Q: The target is an acyl carrier protein from Planctomycetota: MVLDQVRACMAKALKLDPSAVGSVNLNTTAADLPGWTSVTHLALVLELETAFKIRFDNDEIVSLGSVEAIMEALSRKGITQ

The starting antibody Fv is: VH: EVQLVESGGGLVQPGGSLRLSCAASGFTFINFDMHWVRQAPGKGLEWVGLITPYNGDTIYDPKFQDRATISADNSKNTAYLQMNSLRAEDTAVYYCARDGLFRLDYWGQGTLVTVSS VL: DIQMTQSPSSLSASVGDRVTITCRASRDIDGQLNWYQQKPGKAPKVLIYYTKHLEEGVPSRFSGSGSGTDYTLTISSLQPEDFATYYCLQIFEFPQTFGQGTKVEIK

Here is the predicted structure of the unmutated complex.
Amino acid sequence: MVLDQVRACMAKALKLDPSAVGSVNLNTTAADLPGWTSVTHLALVLELETAFKIRFDNDEIVSLGSVEAIMEALSRKGITQ
Amino acid sequence: EVQLVESGGGLVQPGGSLRLSCAASGFTFINFDMHWVRQAPGKGLEWVGLITPYNGDTIYDPKFQDRATISADNSKNTAYLQMNSLRAEDTAVYYCARDGLFRLDYWGQGTLVTVSS
Amino acid sequence: DIQMTQSPSSLSASVGDRVTITCRASRDIDGQLNWYQQKPGKAPKVLIYYTKHLEEGVPSRFSGSGSGTDYTLTISSLQPEDFATYYCLQIFEFPQTFGQGTKVEIK
């Protein structure tokens, strides 16, 4: 499922503990997670681009600070579930 | 409300040491990188470094790296800047600031450090 | 290190004027440029981040543009409360580096 793939990208890029990965949901934002910082955010964007074979532009990169925003951006690129 | 309060500034002799504190409230401290920025009187802003409180990782401007230590006590929601071997040119207001993704969105009021013989 | 050069160093303008401040990076920073305002005796405040994204609560008369090495902050109609010093900050690589600042005086 797309959300599970997003969780996997977040776990890798943000170096999340397994318990933190399991709590990630559509309402999760950068303010809610340890390890989601400006530096790791760019790593997360790269993981998402690789996993879904897409590219984000700068306007999109800045807006991807929540799981909901990530899911909406993926949906606009035709990645749905 | 988000608040950052710096403390620990004051008068110090050249060659001395000082530890500055940044007490944070109104947000989940471990979720945000914390930056230190300084400003000499009448001069511009200068980035010193940052800490990721979640894992303790730090990044410094190389010109401070051998005499500055940034740390955090997550139980006190507090970041620290330790400066050693102080010189007159280290006289500045020292700010802490929260990194709210791609920008320093909240800043403390600053604390003045004066290095004078 | 990436060096940031602002121009002008200072300017005086009248209320209602369009004000333009530029910031040039010594290397391409891929749009990772922020603008901060600092009023006398106060901490800086973010106006714009990542070239053109307006921080919540910042008046729409502030705008940002640019790419590569060249970036611009524009105040479309200067107001009395805009008397301040403005700084750019590149966040593309560490150490992050500020421009030297631009002091805006209101006549």

A: All structures and binding outcomes here are computed, not measured.

Q: Each chain is numbered sequentially, with H: and L: marking heavy and light residues and target residues unprefixed. H:Phe102 contacts Ser38, His41 and Leu42. Does H:F102L tend to improve or spoil binding?

A: It tends to improve predicted binding, and becomes the baseline. Leucine keeps a backbone hydrogen bond to Ser38 and trades His41 for Val62. Its smaller, branched shape may fit these helices better.

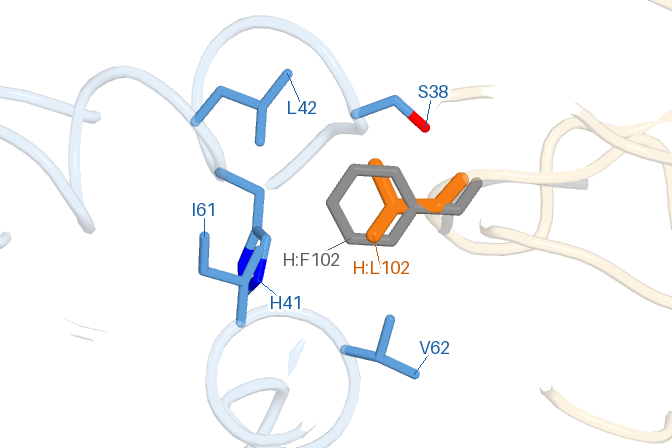
H:F102L near Ser38, Leu42 and Val62, with the old side chain gray, the new orange and target residues blue. Dashes in these pictures mark polar contacts in a single prediction; the discussion ignores those that don't recur across predictions.

Q: H:Tyr54 touches Pro34 and Gly35, H:Leu102 and L:Tyr50 meet Val62, and L:Asp30's backbone bonds to Asn58. Could H:Y54L, H:L102K, L:D30P and L:Y50S together cost some grip?

A: Yes, the predicted grip loosens greatly, and no reliable binding arrangement emerges. Lysine's charge on a hydrophobic patch is one suspect, but no mutation is isolated.

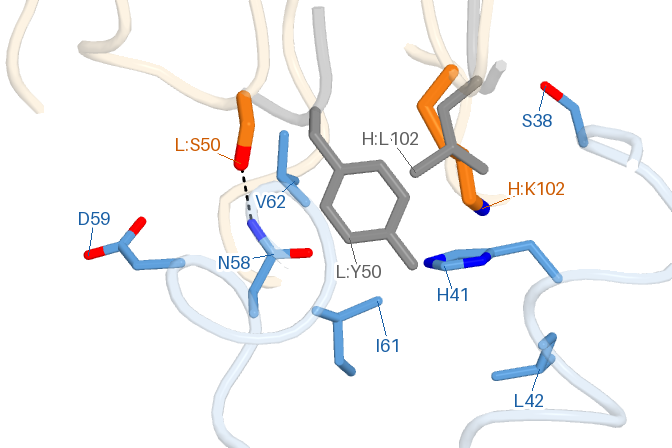
H:L102K and L:Y50S with Leu42, Asn58 and Val62.

Q: H:Y54D replaces the ring against Pro34 and Gly35, and H:L102F the leucine against Leu42 and Val62. Is binding up, down or flat?

A: Down, in the prediction. Aspartate keeps only Pro34, and phenylalanine swaps Val62 back for His41. Undoing the first step probably contributes.

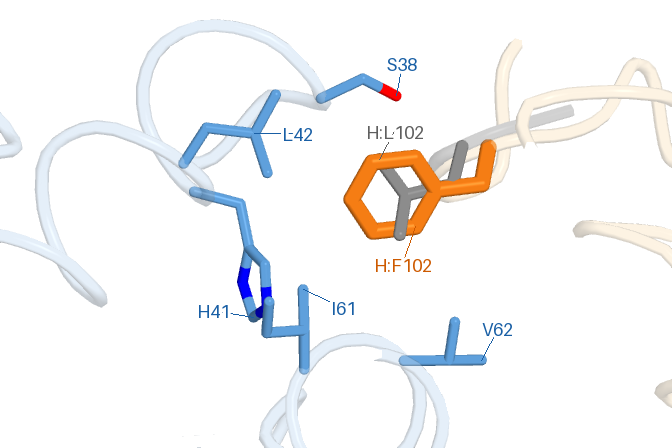
H:L102F with Ser38, His41, Leu42 and Val62.

Q: H:Asn31 bonds to Ala31's backbone, H:Thr52 grazes Thr37, H:Tyr54 meets Pro34, and H:Asp99 bonds to Ser38. Do H:N31F, H:T52Q, H:Y54M and H:D99L give the target a stronger partner?

A: No, a much weaker one is predicted, with no trustworthy placement. Replacing hydrogen-bonding side chains with hydrophobic ones may leave polar target groups unsatisfied.

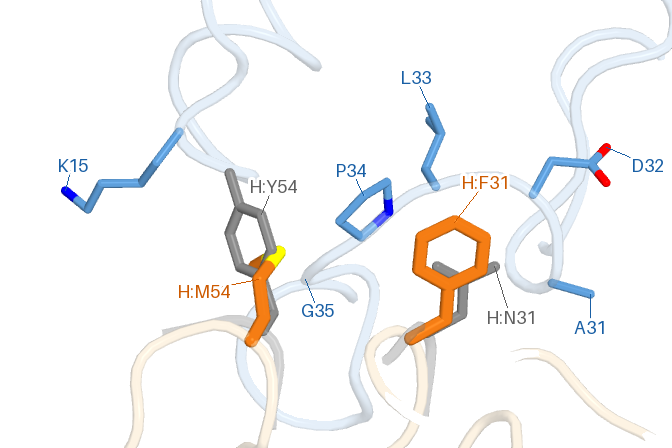
H:N31F and H:Y54M with Ala31, Pro34 and Gly35.

Q: H:Asn55 has no lasting contact, and L:Gln32 just reaches Leu42. Tell me plainly whether H:N55L with L:Q32R helps or harms.

A: Neither, really, as modelled, so the baseline stays. Leucine brushes Lys15, and arginine skims Leu42, Asn58 and Ile61. Elsewhere, new hydrogen bonds from H:Asp33 may be offset by lost packing.

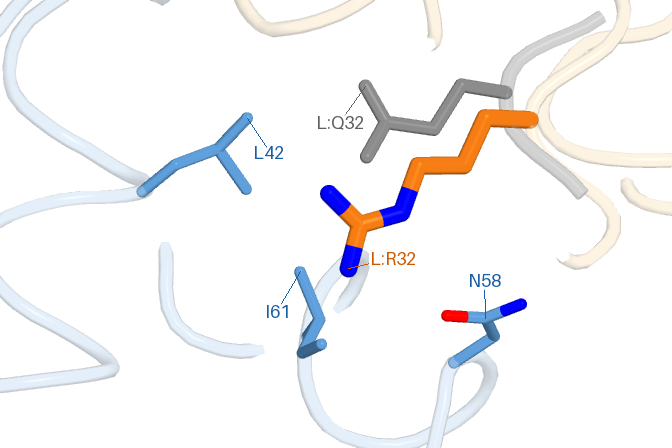
L:Q32R with Leu42, Asn58 and Ile61.

Q: H:Tyr54 rests on Pro34, H:Leu101 on Ala30, Thr37 and His41, and H:Leu102 on Leu42, while L:Asp30 bonds to Asn58. Might a variant with H:Y54K, H:L101Y, H:L102V and L:D30S bind more poorly?

A: Yes, far poorer binding is expected. Its placement is too uncertain for contacts to explain why.

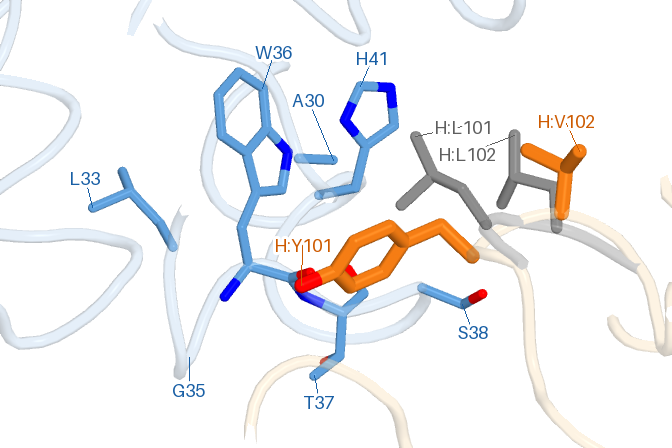
H:L101Y and H:L102V laid onto the earlier design's pose, near Ala30, Thr37, Ser38 and His41.

Q: H:Phe32 lies against Ala31. Does H:F32H tend to improve or spoil binding?

A: It tends to spoil predicted binding. Histidine finds no stable contact, and H:Asn31 loses Leu33. The more polar ring probably suits alanine's methyl group less well.

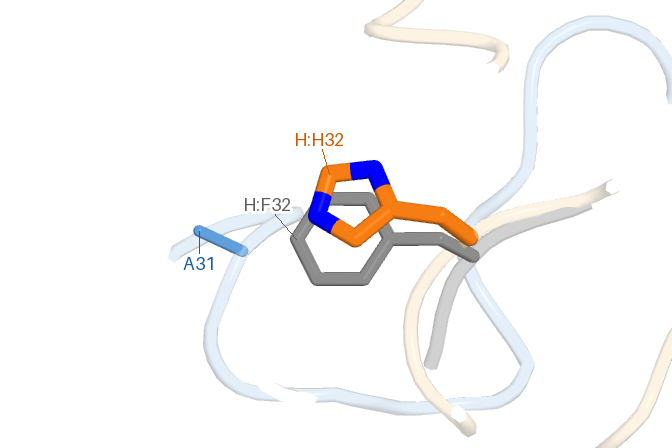
H:F32H beside Ala31.

Q: This step combines H:N31T, H:F32H, H:Y54P and L:Q32R. The old heavy residues cover Ala31, Leu33, Pro34 and Gly35, and the glutamine grazes Leu42. Could that cost some grip?

A: No, the predicted grip tightens, and all four enter the baseline. Threonine keeps asparagine's packing without its hydrogen bond, proline meets Gly35, and histidine and arginine touch only lightly. H:Ile30 gains a backbone-to-backbone bond with Gly35, and H:Asp33 bonds to Thr37 and Ser38's backbone. The heavy loops may sit better, though no single mutation can take the credit.

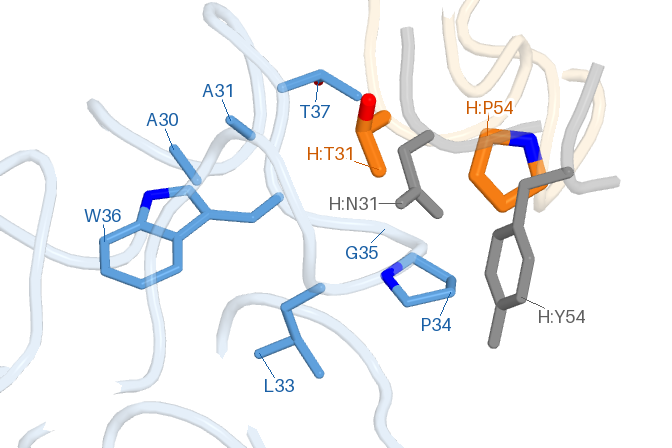
H:N31T and H:Y54P with Ala31, Leu33, Pro34 and Gly35.

Q: L:Gly31 scarcely reaches Asn58. Up, down or flat after L:G31L?

A: Far down, by prediction. Leucine packs against Asn58, but H:Asp33 loses its Ser38 bond, and both it and H:Leu50 lose Val39. The added bulk may shift the target away from the heavy chain.

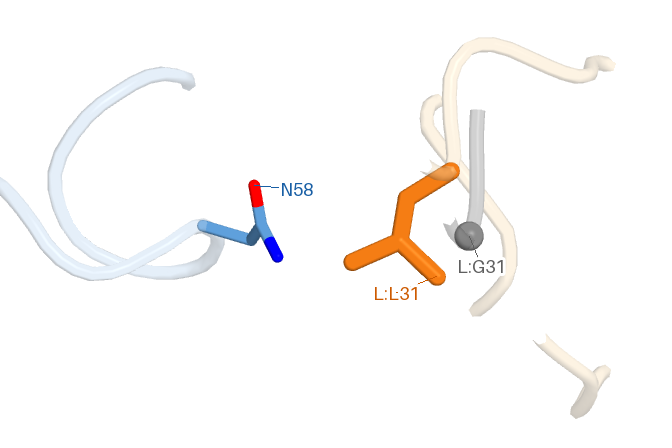
L:G31L beside Asn58.

Q: H:Asn55 now brushes Lys15, while L:His53 bonds to Asp59 and touches Val62. Do H:N55L and L:H53A make a stronger partner than the baseline?

A: No, a weaker one is predicted. Leucine only brushes Lys15, and alanine has no lasting contact. Losing histidine's bond and packing is the likelier cause.

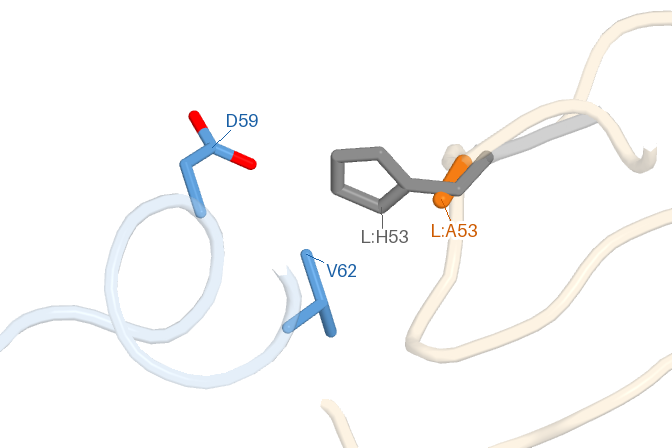
L:H53A with Asp59 and Val62.

Q: H:Leu102 touches Leu42 and shares Val62 with framework residue L:Tyr49. Plainly, does H:L102F with L:Y49M help or harm?

A: It harms predicted binding badly. Methionine keeps Val62 and phenylalanine adds contacts including His41 and Ile61, but H:Thr31 loses Ala31 and Leu33, and H:Leu101 loses Ala30. The ring may unseat that target loop, though methionine could share the blame.

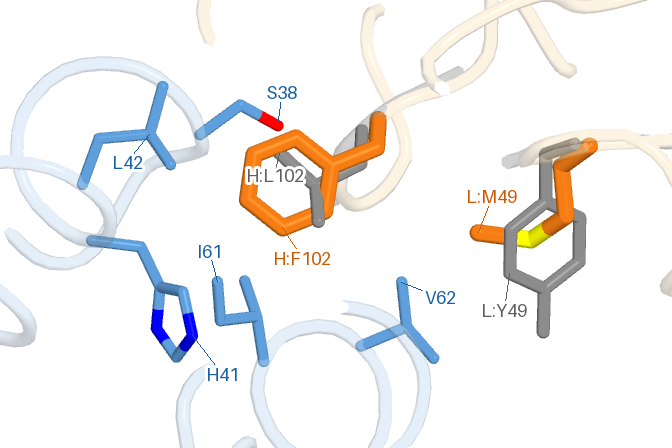
H:L102F and L:Y49M with His41, Leu42, Ile61 and Val62.

Q: H:Asp99 hydrogen-bonds to Ser38. Might the H:D99S variant bind more poorly?

A: Yes, poorer binding is expected. Serine hardly touches Ser38 and the bond disappears, probably because the short hydroxyl side chain lacks the carboxylate's reach.

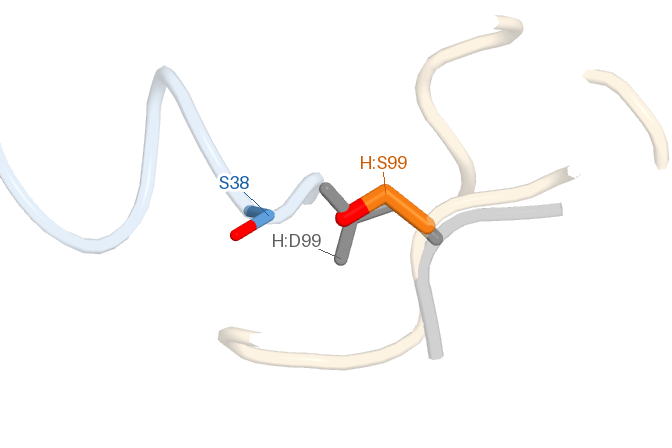
H:D99S beside Ser38.

Q: H:Leu101 sits against Ala30 and His41. Does H:L101Y tend to improve or spoil binding?

A: It seems to do neither in the prediction, so leucine stays. Tyrosine bonds to the backbones of Ala30 and Trp36 but leaves His41, while H:Thr31 loses Ala31 and Leu33. Gains and losses may cancel.

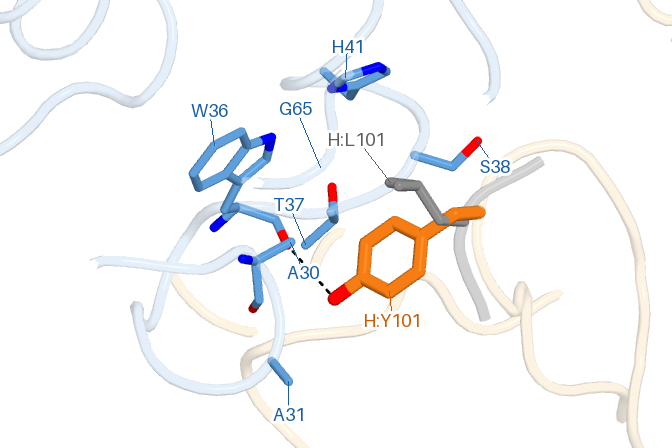
H:L101Y with Ala30, Trp36, Thr37 and His41.

Q: H:Ile30 touches Pro34 and bonds to Gly35 through its backbone, and H:Asn55 grazes Lys15. Could H:I30L with H:N55L cost some grip?

A: No, the modelled grip tightens, and both join the baseline. H:Leu30 keeps those contacts, H:Leu55 packs against Lys15, perhaps along its hydrocarbon stem, and H:Pro53 gains Thr37. Earlier combinations containing H:N55L bring no predicted gain, so H:I30L or the pairing may matter.

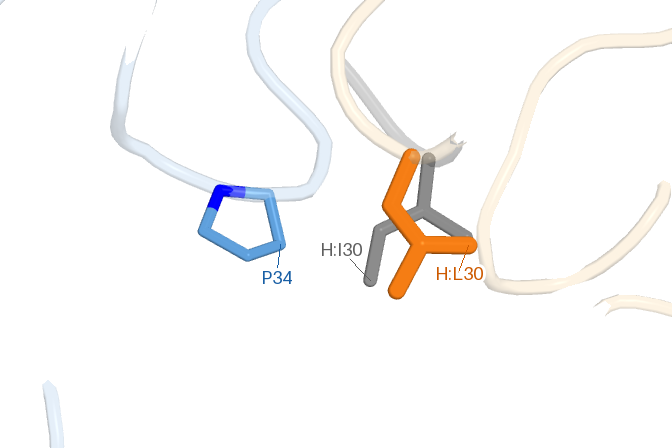
H:I30L beside Pro34.

Q: H:Leu50 contacts Val39, and H:Pro53 contacts Thr37. Up, down or flat after H:L50F with H:P53A?

A: Down, as computed. Phenylalanine keeps Val39, alanine only skims Gly35 and Thr37, and H:Asp33 loses its bonds to the Ser38 and Val39 backbones. Crowding by the ring or a looser loop could be responsible.

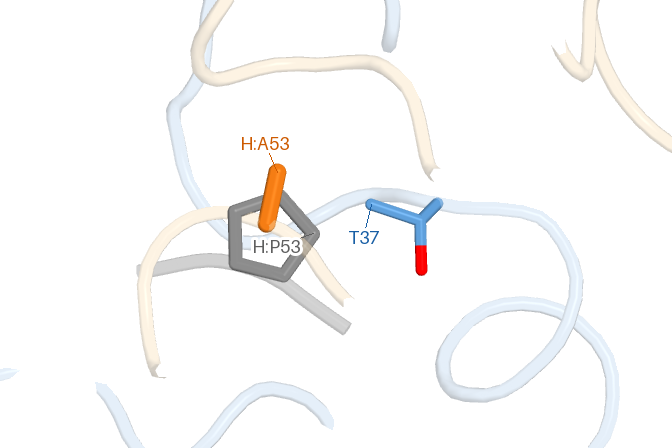
H:P53A beside Thr37.

Q: Which design comes out best?

A: The one carrying H:I30L, H:N31T, H:F32H, H:Y54P, H:N55L, H:F102L and L:Q32R, predicted to bind far better than the start: VH: EVQLVESGGGLVQPGGSLRLSCAASGFTFLTHDMHWVRQAPGKGLEWVGLITPPLGDTIYDPKFQDRATISADNSKNTAYLQMNSLRAEDTAVYYCARDGLLRLDYWGQGTLVTVSS VL: DIQMTQSPSSLSASVGDRVTITCRASRDIDGRLNWYQQKPGKAPKVLIYYTKHLEEGVPSRFSGSGSGTDYTLTISSLQPEDFATYYCLQIFEFPQTFGQGTKVEIK

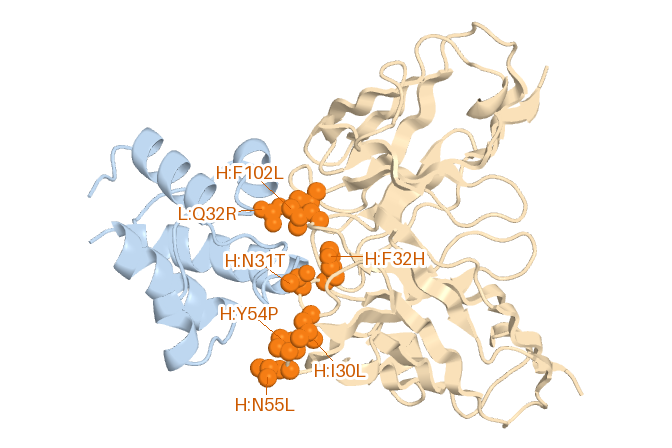
The final complex, with the target pale blue, the binder pale orange and side chains that differ from the start as orange spheres.

Q: What does this target want from a binder?

A: The predictions favor hydrogen-bond acceptors at the centre: H:Asp33 for Thr37 and the Ser38 and Val39 backbones, and H:Asp99 for Ser38, which also bonds to the backbones of H:Leu101 and H:Leu102.

Around that they favor modest hydrophobic side chains: H:Leu102 on Leu42 and Val62, H:Leu50 on Val39, H:Pro53 on Thr37, H:Leu30 on Pro34 and H:Leu55 on Lys15. Tyrosine is tolerated in place of H:Leu101. L:Tyr49, L:Tyr50 and L:His53 place rings against Val62, with the histidine also bonding to Asp59. Salt bridges join L:Lys52 to Asp59 and H:Asp57 to Lys15, though no step tests them.

The predictions argue against bulk at L:Gly31, phenylalanine in place of H:Leu102, and shortening H:Asp99 or, probably, L:His53. A new contact appears to be worth little if it displaces established ones.